Researcher: What surface does this antibody Fv cover?

Modeller: It covers two helical stretches and neighbouring loops of a DUF3168 domain-containing protein from Planococcus. Every verdict on binding comes from assessing modelled interfaces, so structures and outcomes alike are computed, not measured.

Researcher: The target sequence is: MKEVEHLTTNLIPTVELQKAVYQKLSAHYTTYDLRPPNAQFPYILIGEDVTVDNLTKGDKRTTHNLTIHTFSQSTKSLESKTMNHLVKESLLNDLELSGFYVDLNKLSMMMTTKEEETDGAIHHGIIQFDITIREK

The starting antibody is: VH: QVQLVQSGAEVKKPGSSVKVSCKASGGTLNDNPTSWVRQAPGQGLEWMGRIDSVYGIANYAQKFQGRVTITADKSTSTAYMELSSLRSEDTAVYYCARPPNLRTPSGGWSESTVWGQGTAVTVSS VL: DIQMTQSPSSLSASVGDRVTITCRASQSVSYGLSWYQQKPGKAPKLLIYAAAFLASGVPSRFSGSGSGTDFTLTITSLQPEDFATYYCQQRWSYTGTFGQGTKVEIK

The two are predicted to dock like this:
Amino acid sequence: MKEVEHLTTNLIPTVELQKAVYQKLSAHYTTYDLRPPNAQFPYILIGEDVTVDNLTKGDKRTTHNLTIHTFSQSTKSLESKTMNHLVKESLLNDLELSGFYVDLNKLSMMMTTKEEETDGAIHHGIIQFDITIREK
Amino acid sequence: QVQLVQSGAEVKKPGSSVKVSCKASGGTLNDNPTSWVRQAPGQGLEWMGRIDSVYGIANYAQKFQGRVTITADKSTSTAYMELSSLRSEDTAVYYCARPPNLRTPSGGWSESTVWGQGTAVTVSS
Amino acid sequence: DIQMTQSPSSLSASVGDRVTITCRASQSVSYGLSWYQQKPGKAPKLLIYAAAFLASGVPSRFSGSGSGTDFTLTITSLQPEDFATYYCQQRWSYTGTFGQGTKVEIK
């Protein structure tokens, strides 16, 4: 164990996870962590991160239930389904965080709701992941 | 409609730097990344890099790593691209692109990338 | 960076023809593929996003298909205003690389 490494590795788990998720999802679609009043369809919203620490046996490990929202406005559901698929593939593959290992990464839930509007239905996808990360 | 307005054409010497601006007109800089793309005369589109205004994270194409710096000023709704150590092969039109930040709640905007008008940069001795 | 290869580099066609342009990625990009039209002296214009969805205001004679590594742009009845260069761009990674372009010429 090298003293210099301890001086350079004080990263916040929830912050680094959100950064990595944003970097991946913003390649595909407009992505927000806070919805602006006039967000344009289609877009992705990074939702809640429900976090539990696991400090047993000296490991600094956290488990995150992360919710991702997708929004599209269309008369058909194909765009919403395509968005949800991209979110799923993007986050389940090659998710890397500075200073952390990703020990577990799985889809825990995926659903879509819709609300009829004059200009077409608003499709709202909800995709949840269970992600366990551990300090390097 | 949101427009991206870029700074004017520039003529530069080899070894110097250029900084191109890209200002959102009719809207504001939103949370989404601004991308920079160039096109040399008679050539195709070449992606250079991007920046987000949320975390301030810039990503660069491998080819430009170390020579390009992309920044954003949210207060002025302006993104910047600076390319250093210019060479004659850097002669190109430089474009910025980003999504509009205006929502049409009842109108179905599909994803649409807004492009700036382009900035011609000529590098000659 | 993910490499994008378009085919053909150029083509000649008549008004009314069906035109097909292909784009191949060096690794899977899922549905993260956009198509752009560019006319001389102008910035590119988005035609297709997420492999198959028409951008606002794009005529229905344009269509896109494919997923993974192989994608196709089709113009079902070429019009005079369609003479342009067409580019694919992968929108899977944040280093959004472009294909080299396909020039569509009349006759």

Modeller: HC and LC mark heavy and light chain residues, and unmarked residues are the target's. Numbering is sequential along each chain.

Researcher: What do HC P33L and HC T113M do?

Modeller: Predicted binding is improved, and this mutant becomes the parent sequence. In CDR-H1, proline rests against S26, whereas leucine only grazes Y22 and S26. HC 113 has no stable contact either way, so the contacts leave the gain unexplained.

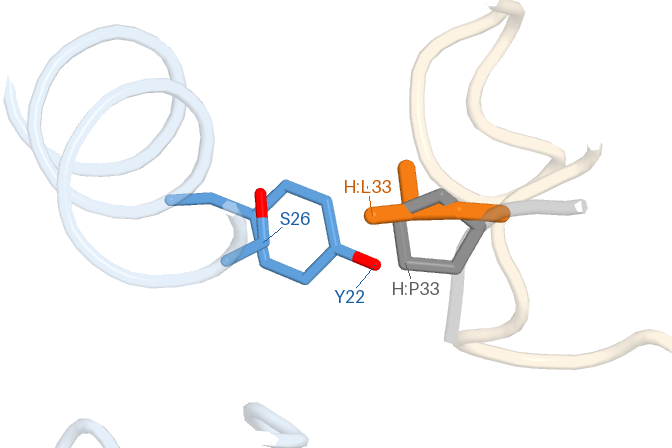
HC P33L near Y22 and S26, with the old side chain gray, the new one orange and target residues blue. Throughout, dashed lines are the polar contacts of just the one model drawn; the text counts only contacts that most of the models share.

Researcher: And HC D31N with HC L102F?

Modeller: That mutant ranks worse. Neither residue at HC 31 engages the target. In CDR-H3, HC L102 sits against N38, while phenylalanine only skims P37, N38 and Q40, so the ring may fit this loop poorly.

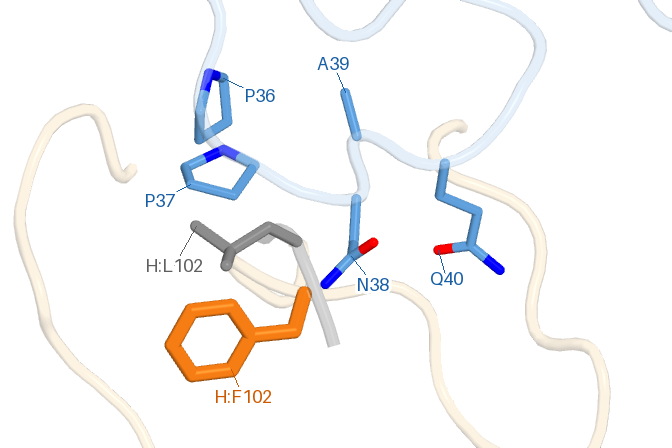
HC L102F beside the target loop from P36 to Q40.

Researcher: What about HC P100T and LC R91K?

Modeller: Predicted binding is essentially unchanged. Threonine loses proline's Q40 contact, and lysine touches A27 without arginine's hydrogen bonds to A27 and H28. New bonds from HC N101 to T30 and the F41 backbone may compensate. The parent sequence stays.

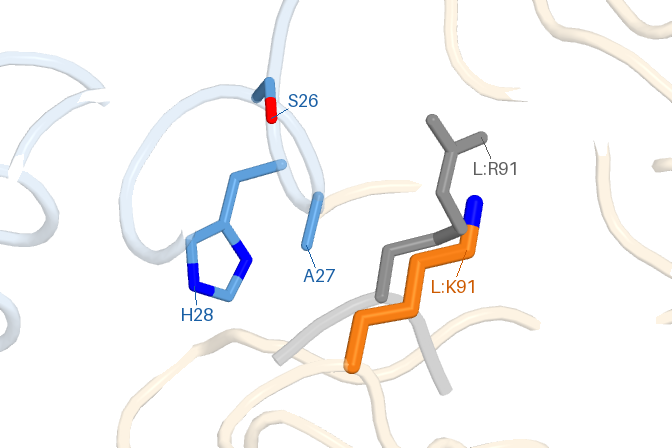
LC R91K with S26, A27 and H28.

Researcher: How do HC L102I, HC S110Y and LC F53Q fare?

Modeller: Together they are expected to hurt. In CDR-L2, LC F53 lies across L78, E79 and T82, but glutamine keeps only E79. Isoleucine loosens the N38 contact, and tyrosine merely brushes Q40. Lost packing on either chain could be responsible.

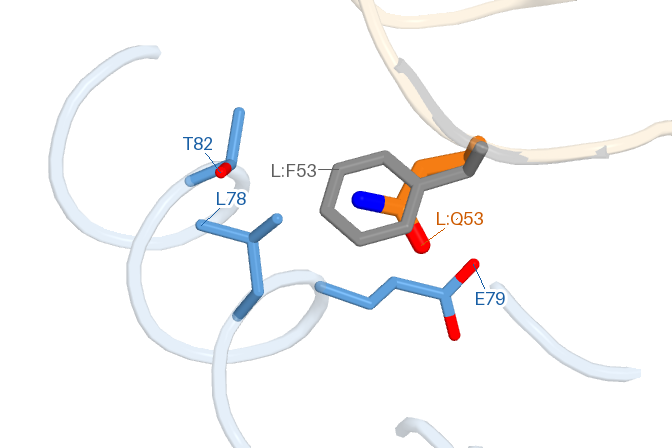
LC F53Q with L78, E79 and T82.

Researcher: What happens with HC Y55V and HC S110H?

Modeller: This mutant is far less likely to bind, by the model. It cannot be placed reliably, so its contacts are unknown. In the parent sequence, HC Y55 in CDR-H2 hydrogen-bonds to Q18 and leans on K19 and Y22, while HC S110 is peripheral. Losing tyrosine's ring and hydroxyl is the likelier cause.

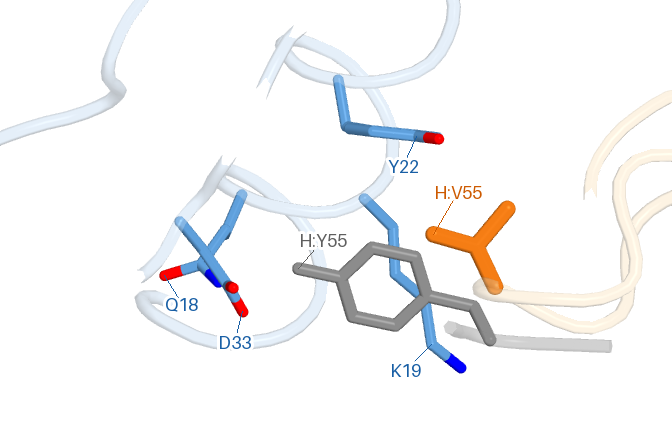
HC Y55V with Q18, K19, Y22 and D33.

Researcher: And LC G32A with LC W92G?

Modeller: Predicted binding is reduced. The CDR-L3 tryptophan spans H28, L86, E89 and S90, whereas glycine hardly reaches H28. Alanine's faint contacts with H28 and L86 probably cannot replace that broad surface.

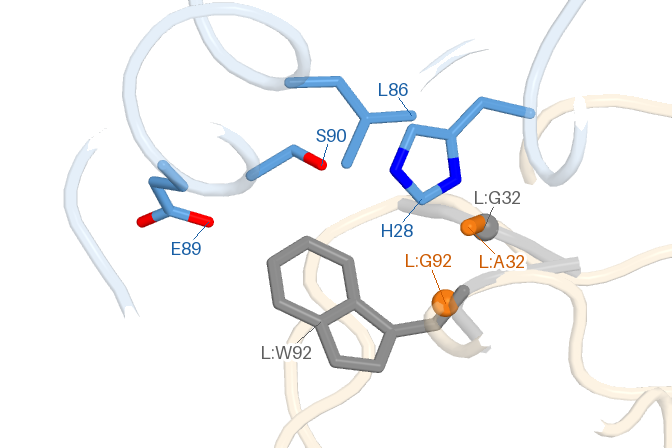
LC W92G and LC G32A with H28, L86, E89 and S90.

Researcher: What comes of HC Y55K and LC F53I?

Modeller: The pair ranks far worse. Lysine keeps Y22 and forms a salt bridge with D33, but gives up Q18 and K19, while HC R50 and HC D52 lose their bonds to Q23. Isoleucine drops T82. The new charge pair apparently cannot offset these losses.

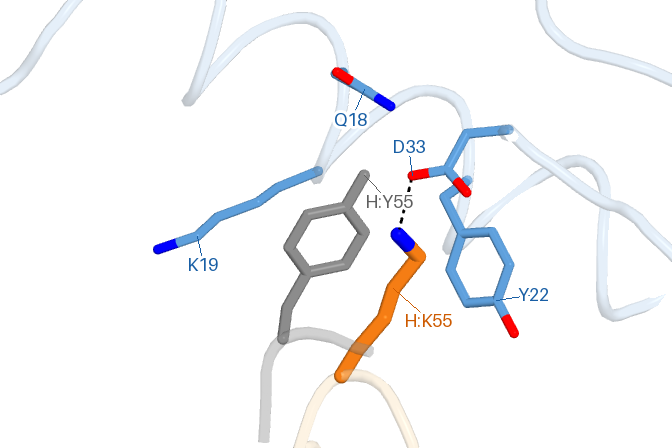
HC Y55K with Q18, K19, Y22 and D33.

Researcher: How about HC N32L, HC L33G and HC N101D?

Modeller: Predicted binding is greatly reduced. The CDR-H1 positions lose light contacts around Y22 and S26, and HC 101 loses those with Y32, P36 and Q40. HC R50 also releases the Q23 backbone, and HC I57 leaves K19. The replaced residues may support loop shape, since their own contacts seem too faint to explain the drop.

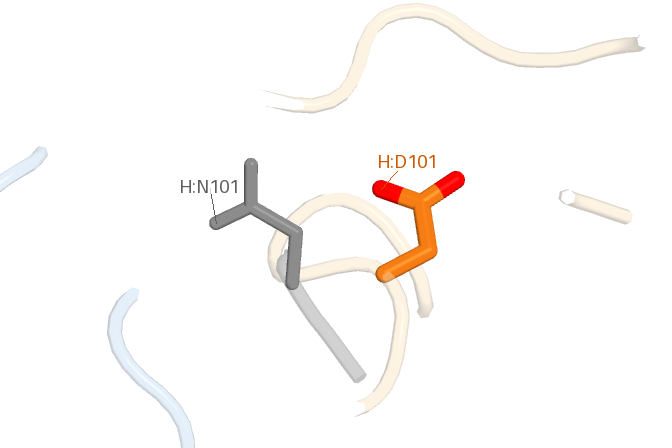
HC N101D, with the old binder laid onto the new pose and no target residue close enough to draw.

Researcher: What do HC P100V and LC R91K give?

Modeller: They rank about level with the parent sequence and are not kept. Valine, like threonine, loses Q40, and lysine again trades hydrogen bonds for contact with A27. HC N101 picks up T30, Q40 and F41, perhaps balancing this.

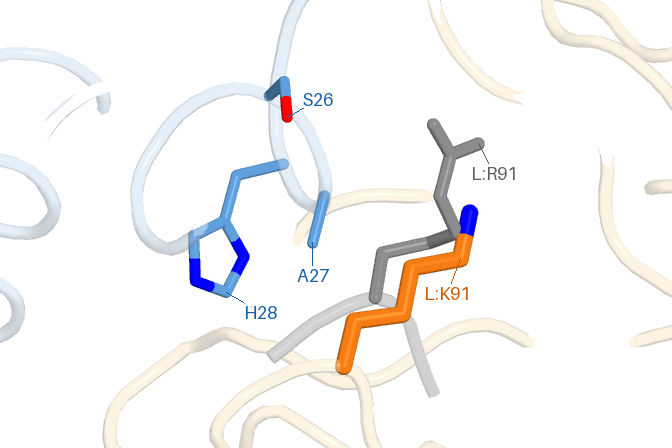
LC R91K beside S26, A27 and H28.

Researcher: And HC R50K with LC Y49L?

Modeller: These are expected to hurt badly. Arginine's branched tip can donate several hydrogen bonds, here to Q23 and S26, while lysine only grazes Q23. In the framework, leucine loses tyrosine's contact with Y29 and its bond to E79. The antibody shifts on the target, and either replacement could be the cause.

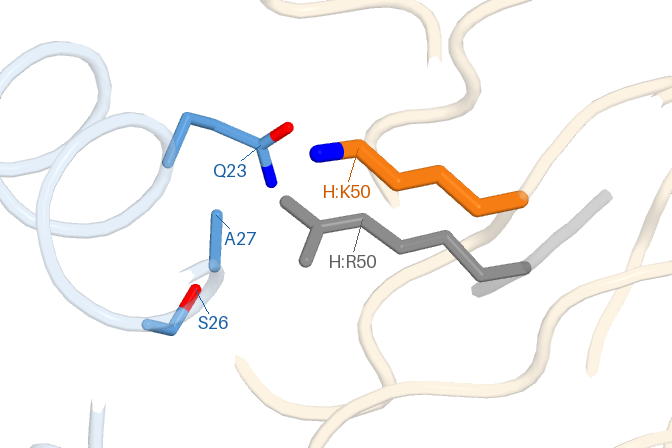
HC R50K with Q23, S26 and A27.

Researcher: What about HC N30S and HC W109Y?

Modeller: This mutant is more likely to bind, by the model, and becomes the parent sequence. Where tryptophan has no lasting contact, the CDR-H3 tyrosine meets F41 and P42 and hydrogen-bonds to E79. HC 30 stays off the interface, which points to tyrosine without isolating its effect.

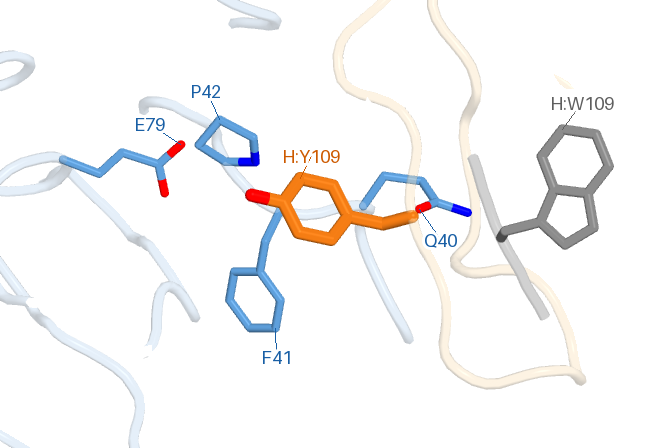
HC W109Y with Q40, F41, P42 and E79.

Researcher: How do HC I57W, LC Y31N and LC Y49E compare?

Modeller: They rank far worse. The bulky tryptophan swaps Q23 for Y22, the pose moves, and HC R50 and HC D52 lose bonds to Q23. Asparagine gives up close packing against T82 and H85. Glutamate loses Y29 and E79, whose like charge may repel it.

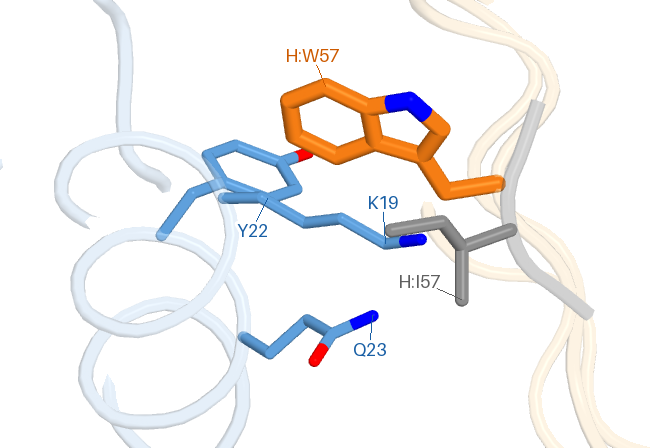
HC I57W with K19, Y22 and Q23.

Researcher: And LC A50V with LC S93T?

Modeller: Predicted binding is reduced. Valine sits more closely against Y29, and threonine, like serine, just brushes A27. HC L102 loses N38, but other CDR-H3 contacts appear, so the contacts offer no clear explanation.

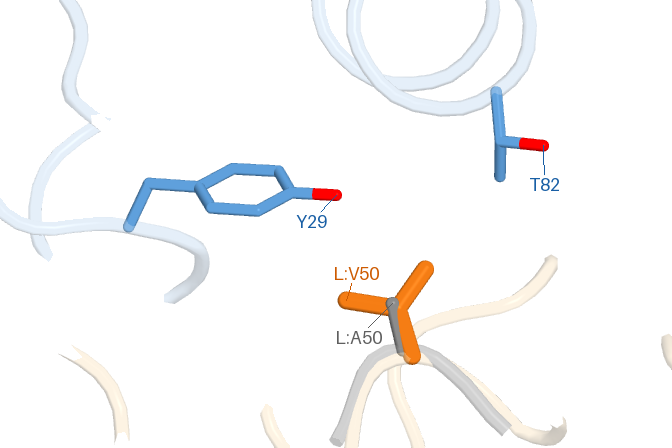
LC A50V with Y29 and T82.

Researcher: What happens with HC P99R, LC G32A and LC R91K?

Modeller: The combination is expected to help, and all three enter the parent sequence. Proline scarcely reaches T30, whereas the long CDR-H3 arginine bonds to the backbone of S26 and A27 and lies along Y29 and T30. Alanine touches H28 and L86 lightly, and lysine keeps the backbone bond to H28 but not the bond to A27. Arginine is the plausible driver, though it is never tested alone.

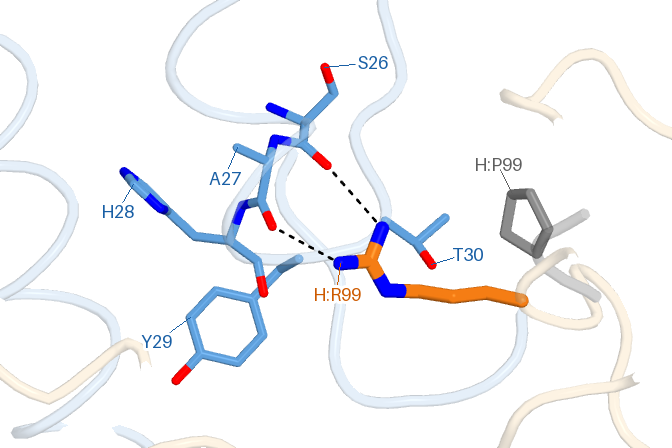
HC P99R with the target stretch from S26 to T30.

Researcher: What about HC R50E and HC L102S?

Modeller: That mutant is less likely to bind, by the model. Glutamate cannot donate arginine's hydrogen bonds and loses Q23 and S26, while the small serine loses P36. HC R103 gains a salt bridge with D119 but lets go of N38 and the A39 backbone.

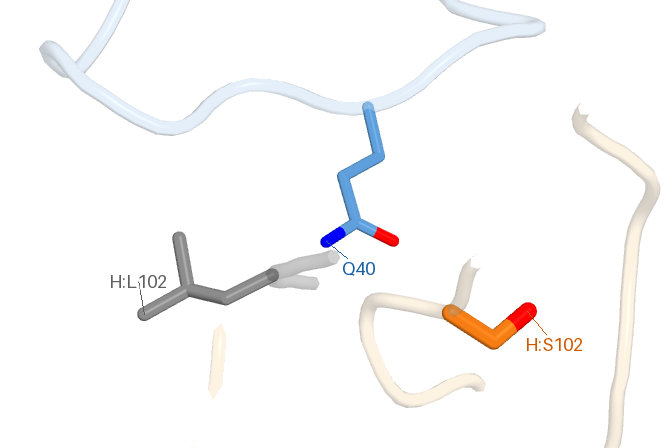
HC L102S near Q40, with the old binder laid onto the new pose.

Researcher: And HC R99K with HC Y109H?

Modeller: Predicted binding is about the same, so neither is kept. HC Y109 now touches Q73 and bonds to D119, while histidine bonds to Q73. Lysine only skims H28 to T30, which suggests that arginine's backbone bonds are dispensable or that histidine compensates.

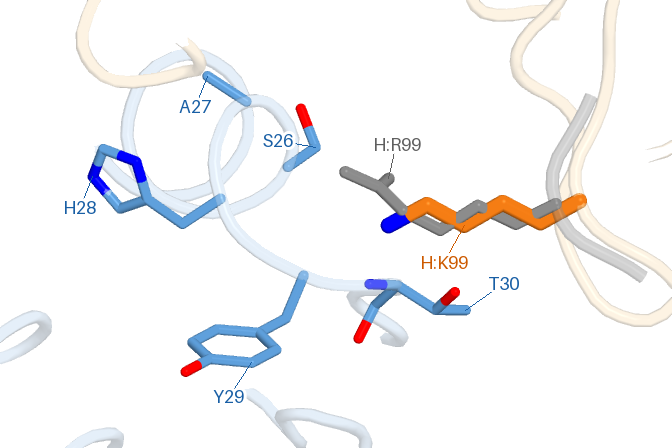
HC R99K with the target stretch from S26 to T30.

Researcher: Which design is best overall?

Modeller: The one carrying HC N30S, HC P33L, HC P99R, HC W109Y, HC T113M, LC G32A and LC R91K, which ranks far better than the start: VH: QVQLVQSGAEVKKPGSSVKVSCKASGGTLSDNLTSWVRQAPGQGLEWMGRIDSVYGIANYAQKFQGRVTITADKSTSTAYMELSSLRSEDTAVYYCARRPNLRTPSGGYSESMVWGQGTAVTVSS VL: DIQMTQSPSSLSASVGDRVTITCRASQSVSYALSWYQQKPGKAPKLLIYAAAFLASGVPSRFSGSGSGTDFTLTITSLQPEDFATYYCQQKWSYTGTFGQGTKVEIK

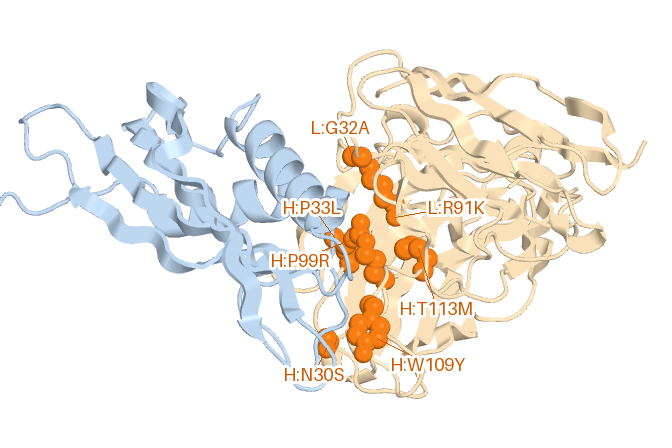
The final complex, with the target pale blue, the binder pale orange and side chains that differ from the start as orange spheres.

Researcher: What does this target want from a binder?

Modeller: Along Q18 to S26, the predictions favor tyrosine at HC 55, compact packing from HC I57, and hydrogen bonds from HC R50 and HC D52. Across L78 to S90, they favor the aromatics LC Y31, LC Y49, LC F53 and LC W92. In CDR-H3, they favor a long, positive side chain at HC 99, leucine at HC 102 and a hydrogen-bonding ring, tyrosine or histidine, at HC 109.

They disfavor stripping those aromatics, placing acids at HC 50 or LC 49, and disturbing the bonds around Q23, even when a salt bridge appears elsewhere. Because the replacements come in groups, each single-position preference remains an inference.